The target is the replication termination protein from Paenibacillus.

Target sequence: MAFLIGQRPFIKLYILHILDQRQSYGLEMISEVKRYLKEEGYTPPQSEIYRGLNELVTAGIIETTHRIKKDHNGSTGDFQEIILYKYTIDGRQKAEMFKREVKLELDRCIGMLKQARKDNFK

Starting minibinder sequence: MRRILTRRERRRLLREFLRLALEKARELGIPFGDSEEDVNVATMIFNDYVDEYGATTAEEIVEFFVEVFQ

All structures and outcomes here were computed, and none has been tested at the bench.

## Candidate 1

R2I+I45V+V50L+F69I compromised predicted affinity relative to the starting design, the initial baseline. Binder positions 2 and 50 had little contact with the target, and V45 still met target Y50. In helix 3, however, I69 only grazed target S47, and neighbouring V68 lost both its packing and its backbone hydrogen bond there. That loosening may explain the decline, though no single substitution can be blamed.

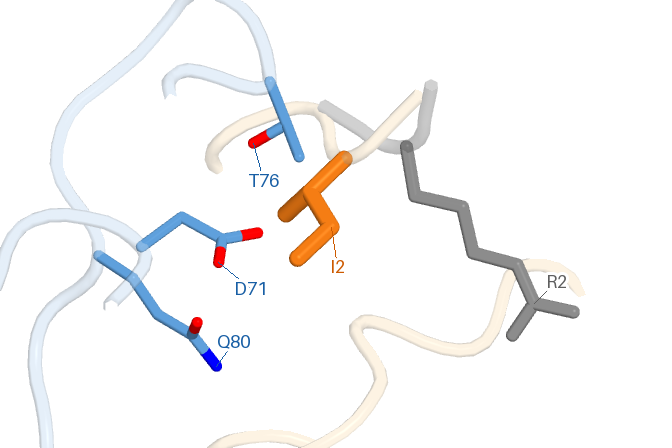
R2I near target D71, T76 and Q80, with the old binder laid onto the new pose, the old side chain gray, the new one orange and target residues blue. In every panel, a dashed line is a polar contact in that particular model; some don't hold up in repeat predictions, and the text doesn't count them.

## Candidate 2

D48E left the modelled hold on the target far looser. In binder helix 2, D48 had nestled against target G26, L27 and Y50 and hydrogen-bonded to Y50. The variant could not be placed reliably. Since glutamate keeps the charge and adds only a methylene, the site probably demands a particular reach.

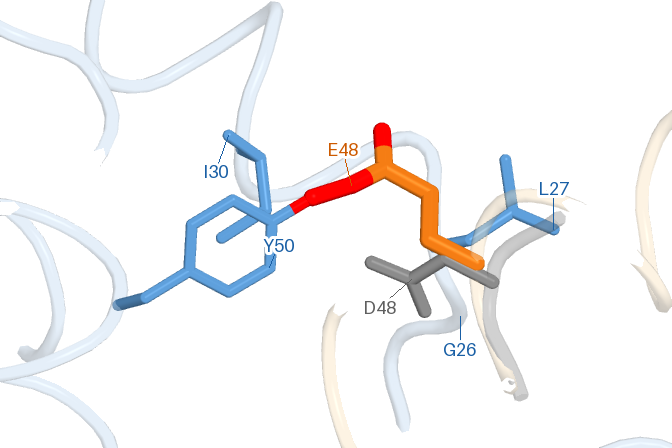
D48E beside target G26, L27, I30 and Y50.

## Candidate 3

M44F+F69T pushed predicted binding downward. The binder's flexible M44, in helix 2, had lain against target Y50, L53 and N54; the rigid phenylalanine reached Y85 but gave up L53. Meanwhile the smaller T69 scarcely met target S47. Either loss of fit could have mattered.

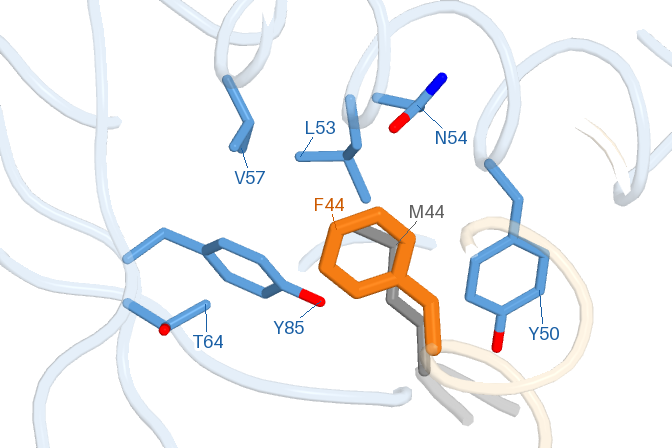
M44F among target Y50, L53, N54, V57 and Y85.

## Candidate 4

With R7E+P31F+I45E+D48Q, computed affinity fell far below the baseline, and no dependable binding mode emerged. There were several plausible causes. R7E reversed the helix 1 charge that had paired with target E81, I45E put a carboxylate where a hydrophobic side chain had met target Y50, and D48Q lengthened a closely fitted residue. Binder P31 had been peripheral.

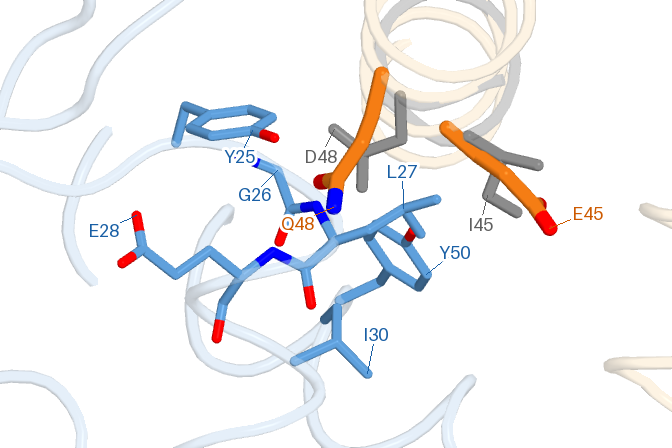
D48Q and I45E near target G26, L27 and Y50, with the variant laid onto the earlier design's pose.

## Candidate 5

The predicted effect of I4R+V68I was unfavorable. I4, in the binder's N-terminal loop, had touched target D71, D78, F79 and Q80, whereas arginine kept only Q80. I68 retained valine's neighbours, target Q46, S47 and Y50, but lost the backbone hydrogen bond to S47, perhaps because its extra bulk shifted the main chain.

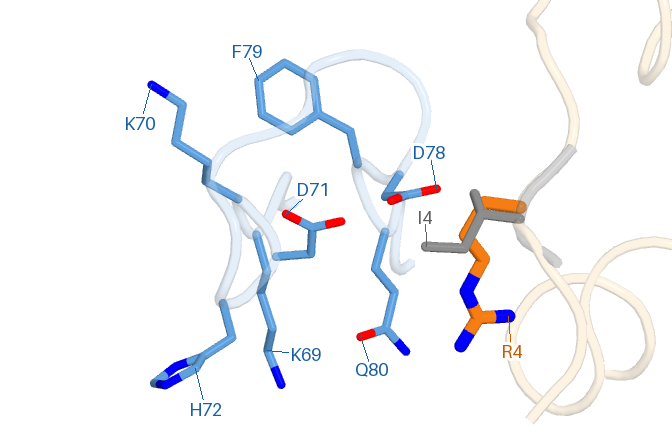
I4R near target D71, D78, F79 and Q80.

## Candidate 6

E37D+E52H boosted predicted affinity and became the baseline. Binder E37 had formed a salt bridge with target R51 but sat close to the like charge of E55. The shorter aspartate gave up both and hydrogen-bonded to target N54. H52 lost glutamate's hydrogen bond to target Y25 but stayed against L27, while binder D48 gained hydrogen bonds to the backbone of target G26 and L27. Less repulsion and a better-seated D48 could both have helped.

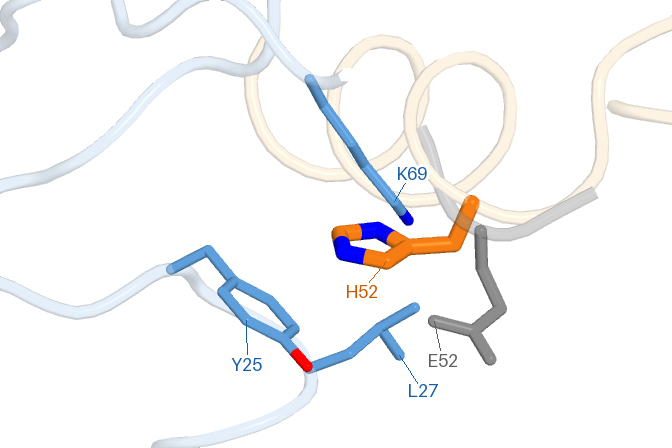
E52H beside target Y25, L27 and K69.

## Candidate 7

D48W+D51R left the predicted grip far weaker, with no trustworthy placement of the binder. Tryptophan could hardly reproduce D48's hydrogen bonds to target G26, L27 and Y50. Arginine replaced a second short acid in helix 2, D51, which had rested on target I82 and bonded to the I83 backbone. Both sites likely suit a compact acceptor.

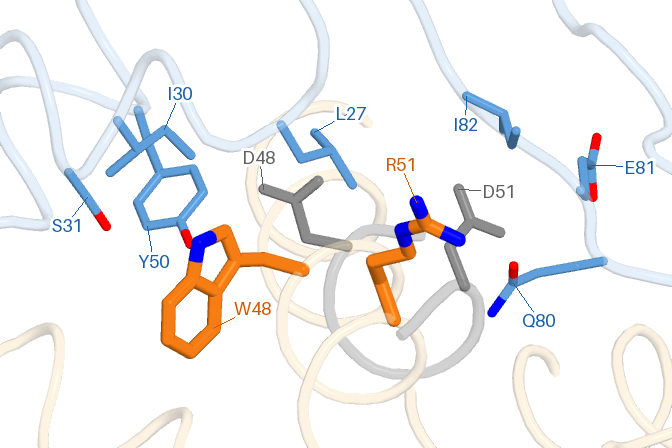
D48W and D51R near target L27, Y50, E81 and I82.

## Candidate 8

F69H moved predicted binding essentially nowhere and was not kept. Histidine lay against target S47 as phenylalanine had, suggesting that a polar ring could serve here too. Binder V68 gained a backbone hydrogen bond to target Q46, while D48 lost its bonds to the G26 and L27 backbone.

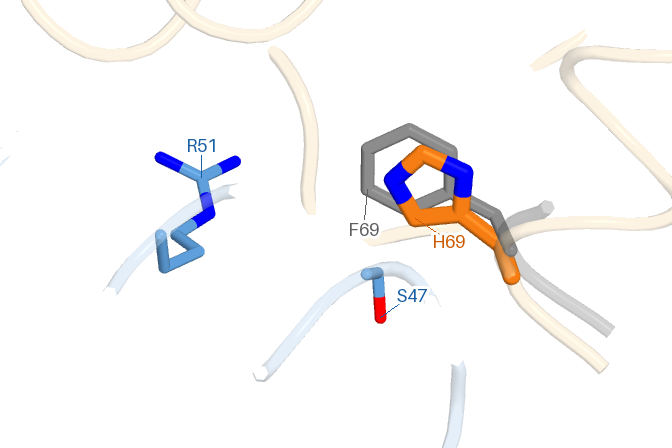
F69H beside target S47 and R51.

## Candidate 9

For I4K+D48Q, modelled affinity was diminished. Lysine kept target Q80 but lost F79. Glutamine still hydrogen-bonded to target Y50, yet no longer to the backbone of G26 and L27. Binder D51 and H52 also slipped off target I82 and L27, respectively, consistent with the longer Q48 unseating this stretch of helix, although its effect was not isolated.

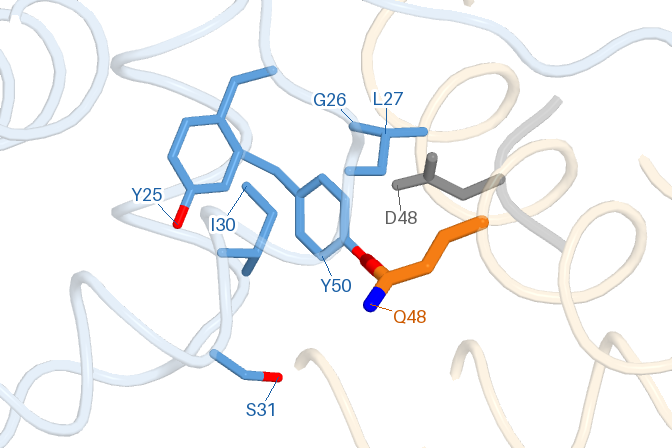
D48Q near target G26, L27 and Y50.

## Candidate 10

F32G+D38E+V41I+E67I had an adverse effect on computed binding. In binder helix 2, lengthening D38 cost its salt bridge with target R51, and I41 kept R51 and N54 but lost valine's contact with Y50. Those losses seem more telling than the faint contacts given up by binder F32 and E67, though glycine may also have loosened the loop at 32.

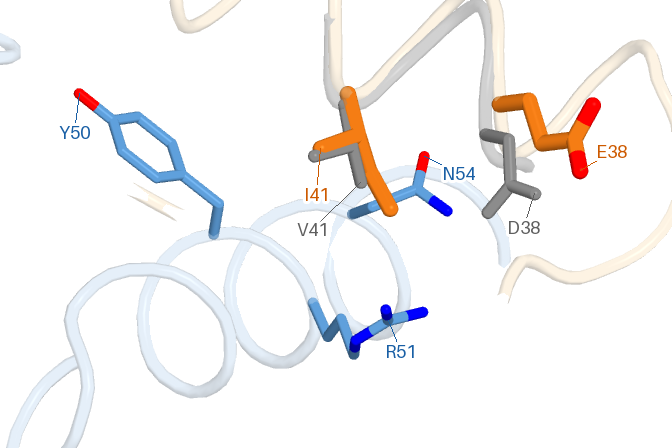
V41I and D38E beside target Y50, R51 and N54.

## Candidate 11

I45T reduced predicted affinity. Threonine still touched target Y50, but offered the ring a smaller, more polar surface. Nearby, binder D48 lost its bonds to the backbone of target G26 and L27 and bonded to Q46 instead, while F69 reached Y50. Isoleucine may therefore have helped keep this patch in register.

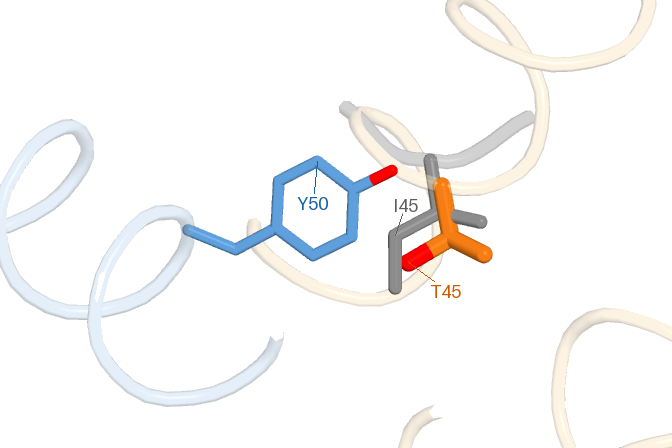
I45T beside target Y50.

## Candidate 12

I4T left the modelled hold about as it was, and the baseline stood. Threonine only brushed target F79 and Q80, which isoleucine had contacted well, and binder D48 lost its bond to the G26 backbone. The loop's packing apparently contributed little.

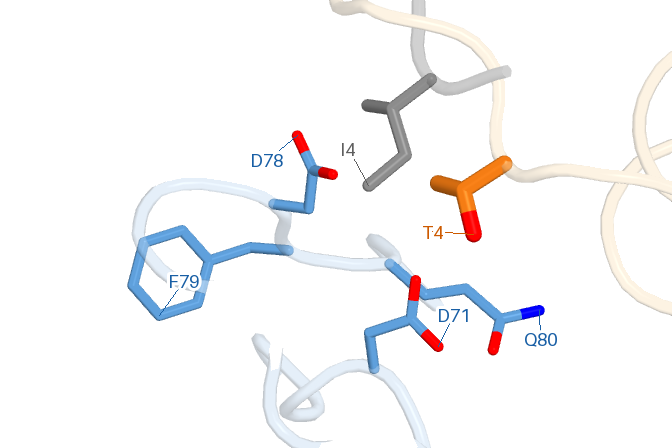
I4T near target D71, D78, F79 and Q80.

## Candidate 13

Y53L pushed predicted binding upward and was carried forward. In binder helix 2, tyrosine had hardly reached target L27, whereas leucine settled against it. Binder H52 also gained target I82, and F69 gained R51. The smaller aliphatic side chain probably made a better hydrophobic match for L27.

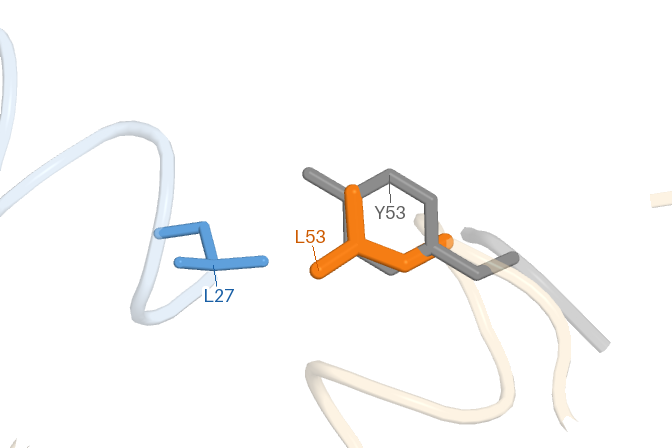
Y53L beside target L27.

## Candidate 14

With P31E+D38E+V41F+V50Y, computed affinity dropped far below the baseline, and the binder's position became uncertain. Binder P31 had made a backbone hydrogen bond to target R51, D38 had salt-bridged the same arginine, and V41 had fitted among Y50, R51 and N54. Crowding by F41 and the longer E38 are plausible causes; binder V50 had only skimmed target Q80.

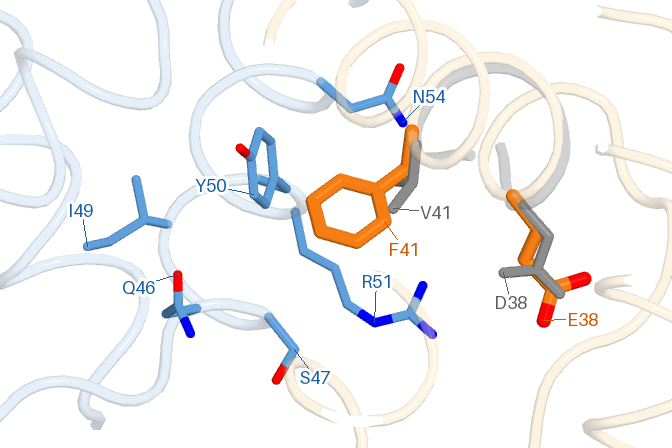
V41F and D38E near target Y50, R51 and N54, with the variant laid onto the earlier design's pose.

## Candidate 15

I4R+H52Y had no appreciable effect on predicted binding and was not adopted. R4 traded isoleucine's packing against target D78, F79 and Q80 for a salt bridge with D78. Y52 lay against target Y25 and I82 just as histidine had by this stage, so either ring seemed acceptable.

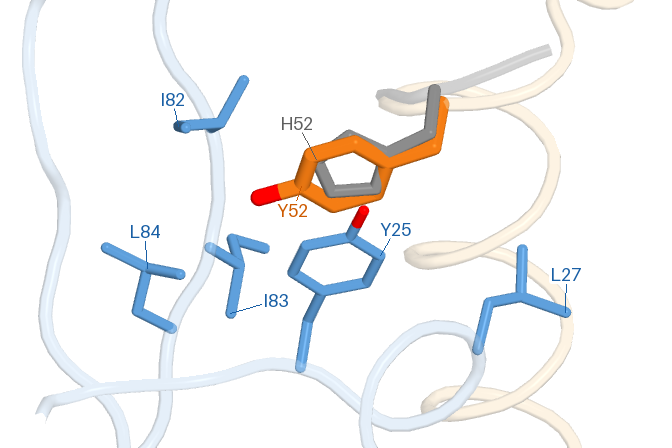
H52Y near target Y25, L27 and I82.

## Candidate 16

A55S+I61V+E67D+F69H raised predicted affinity and became the baseline. The contacts did not explain why. Binder positions 55 and 61 stayed off the target, 67 remained marginal at target Q46, and H69 touched S47 only lightly where phenylalanine had met S47 and R51. Binder P31 also lost its bond to R51. F69H alone had been neutral on an earlier baseline, so a subtle change in the binder's own fold is possible.

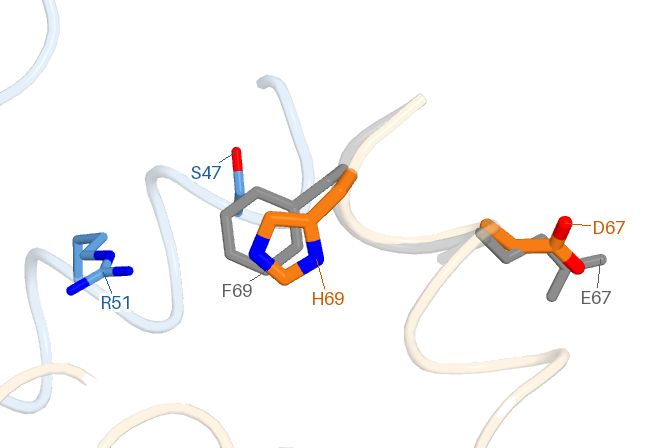
F69H and E67D, with target S47 and R51.

## Candidate 17

D37S+N40L left the predicted hold far looser. Serine preserved the hydrogen bond from binder position 37 to target N54, but leucine could not replace the one from N40. Binder V41, M44 and D48 also lost contacts with target Y50, Y85 and the G26 backbone, respectively, despite small gains in helix 3. Losing a polar partner for N54 is a likely cause, though losing D37's charge may have contributed.

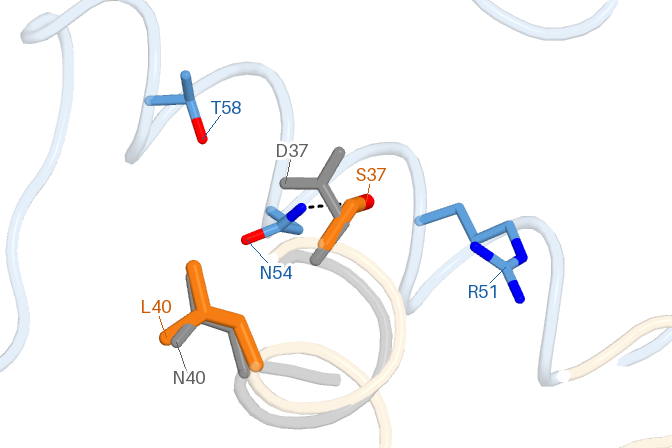
D37S and N40L near target R51, N54 and T58.

## Candidate 18

I4M+R7L+I45L+D48H drove modelled binding sharply downward. M4 and L45 kept most of the old packing, but L7 abandoned the salt bridge with target E81. H48 hydrogen-bonded to target Y50 and Y85 while losing the G26 and L27 backbone. Binder N40, H52 and L53 also let go of target N54, Y25 and L27, respectively, suggesting that helix 2 sat less well despite histidine's new contacts.

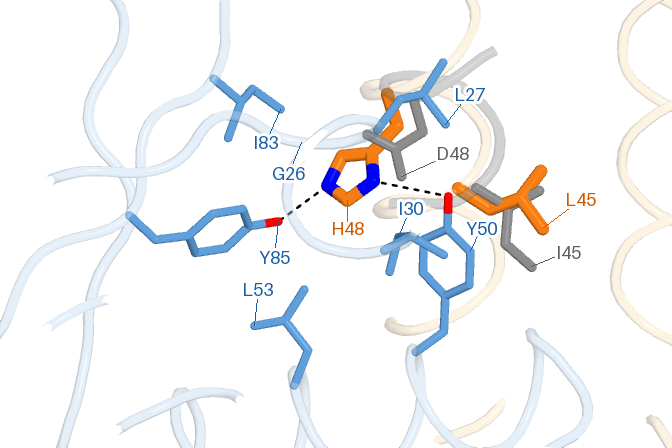
D48H and I45L near target G26, L27, Y50 and Y85.

## Candidate 19

With I4R alone, predicted affinity was retained, and the baseline was unchanged. Arginine lost isoleucine's contacts with target D78 and Q80, but stayed against F79 and hydrogen-bonded to its backbone. This tolerance points toward V68I as the liability in candidate 5, although the baseline differed then.

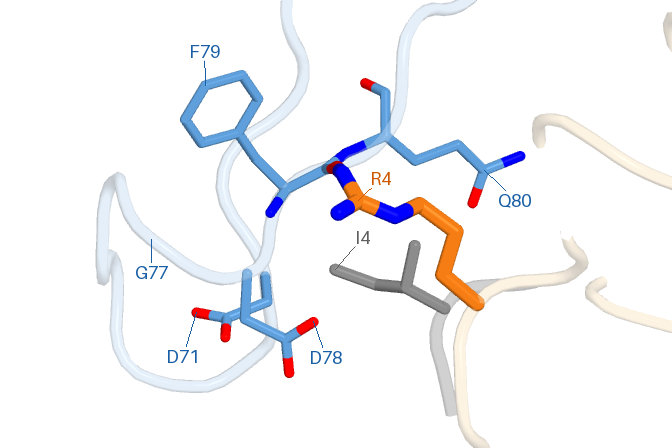
I4R near target D78, F79 and Q80.

## The resulting design

The best design was candidate 16, carrying E37D+E52H+Y53L+A55S+I61V+E67D+F69H, and it was predicted to bind far better than the start.

Final sequence: MRRILTRRERRRLLREFLRLALEKARELGIPFGDSEDDVNVATMIFNDYVDHLGSTTAEEVVEFFVDVHQ

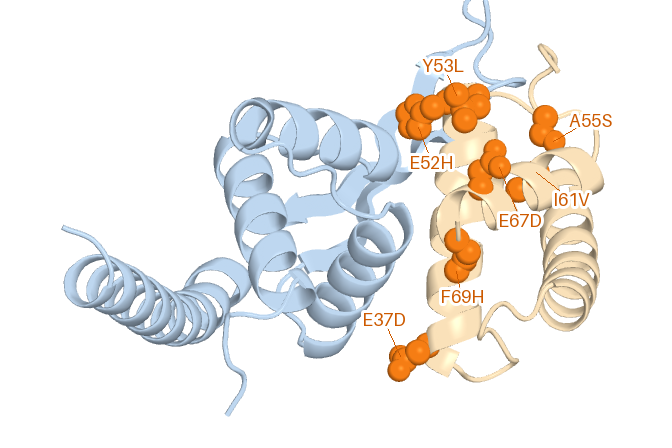
The whole final complex, with the target pale blue, the binder pale orange and side chains that differ from the start as orange spheres.

## What this target wants

The predictions favored an interface carried by binder helix 2, with aspartate at 48 bonding to target Y50 and the backbone of G26 and L27. Every candidate that replaced it fared worse, even with glutamate alone. Short polar side chains also featured at binder D37 and N40 for target N54, D38 for R51, and D51 for the I83 backbone, while R7 paired with E81. These were changed only in combination, so their individual worth is less certain.

Around target Y50, the predictions favored closely fitted hydrophobic residues: binder V41, M44, I45 and V68. Target L27 was met by binder F64 and preferred leucine to tyrosine at 53. Position 52 accepted histidine or tyrosine, 69 accepted phenylalanine or histidine, and 4 was permissive.

The computed outcomes argued against lengthening the acid at 48 and putting a polar residue at 45. More tentatively, they argued against lengthening D38, adding bulk at 41, 44 or 68, and removing the polar groups at 7 or 40.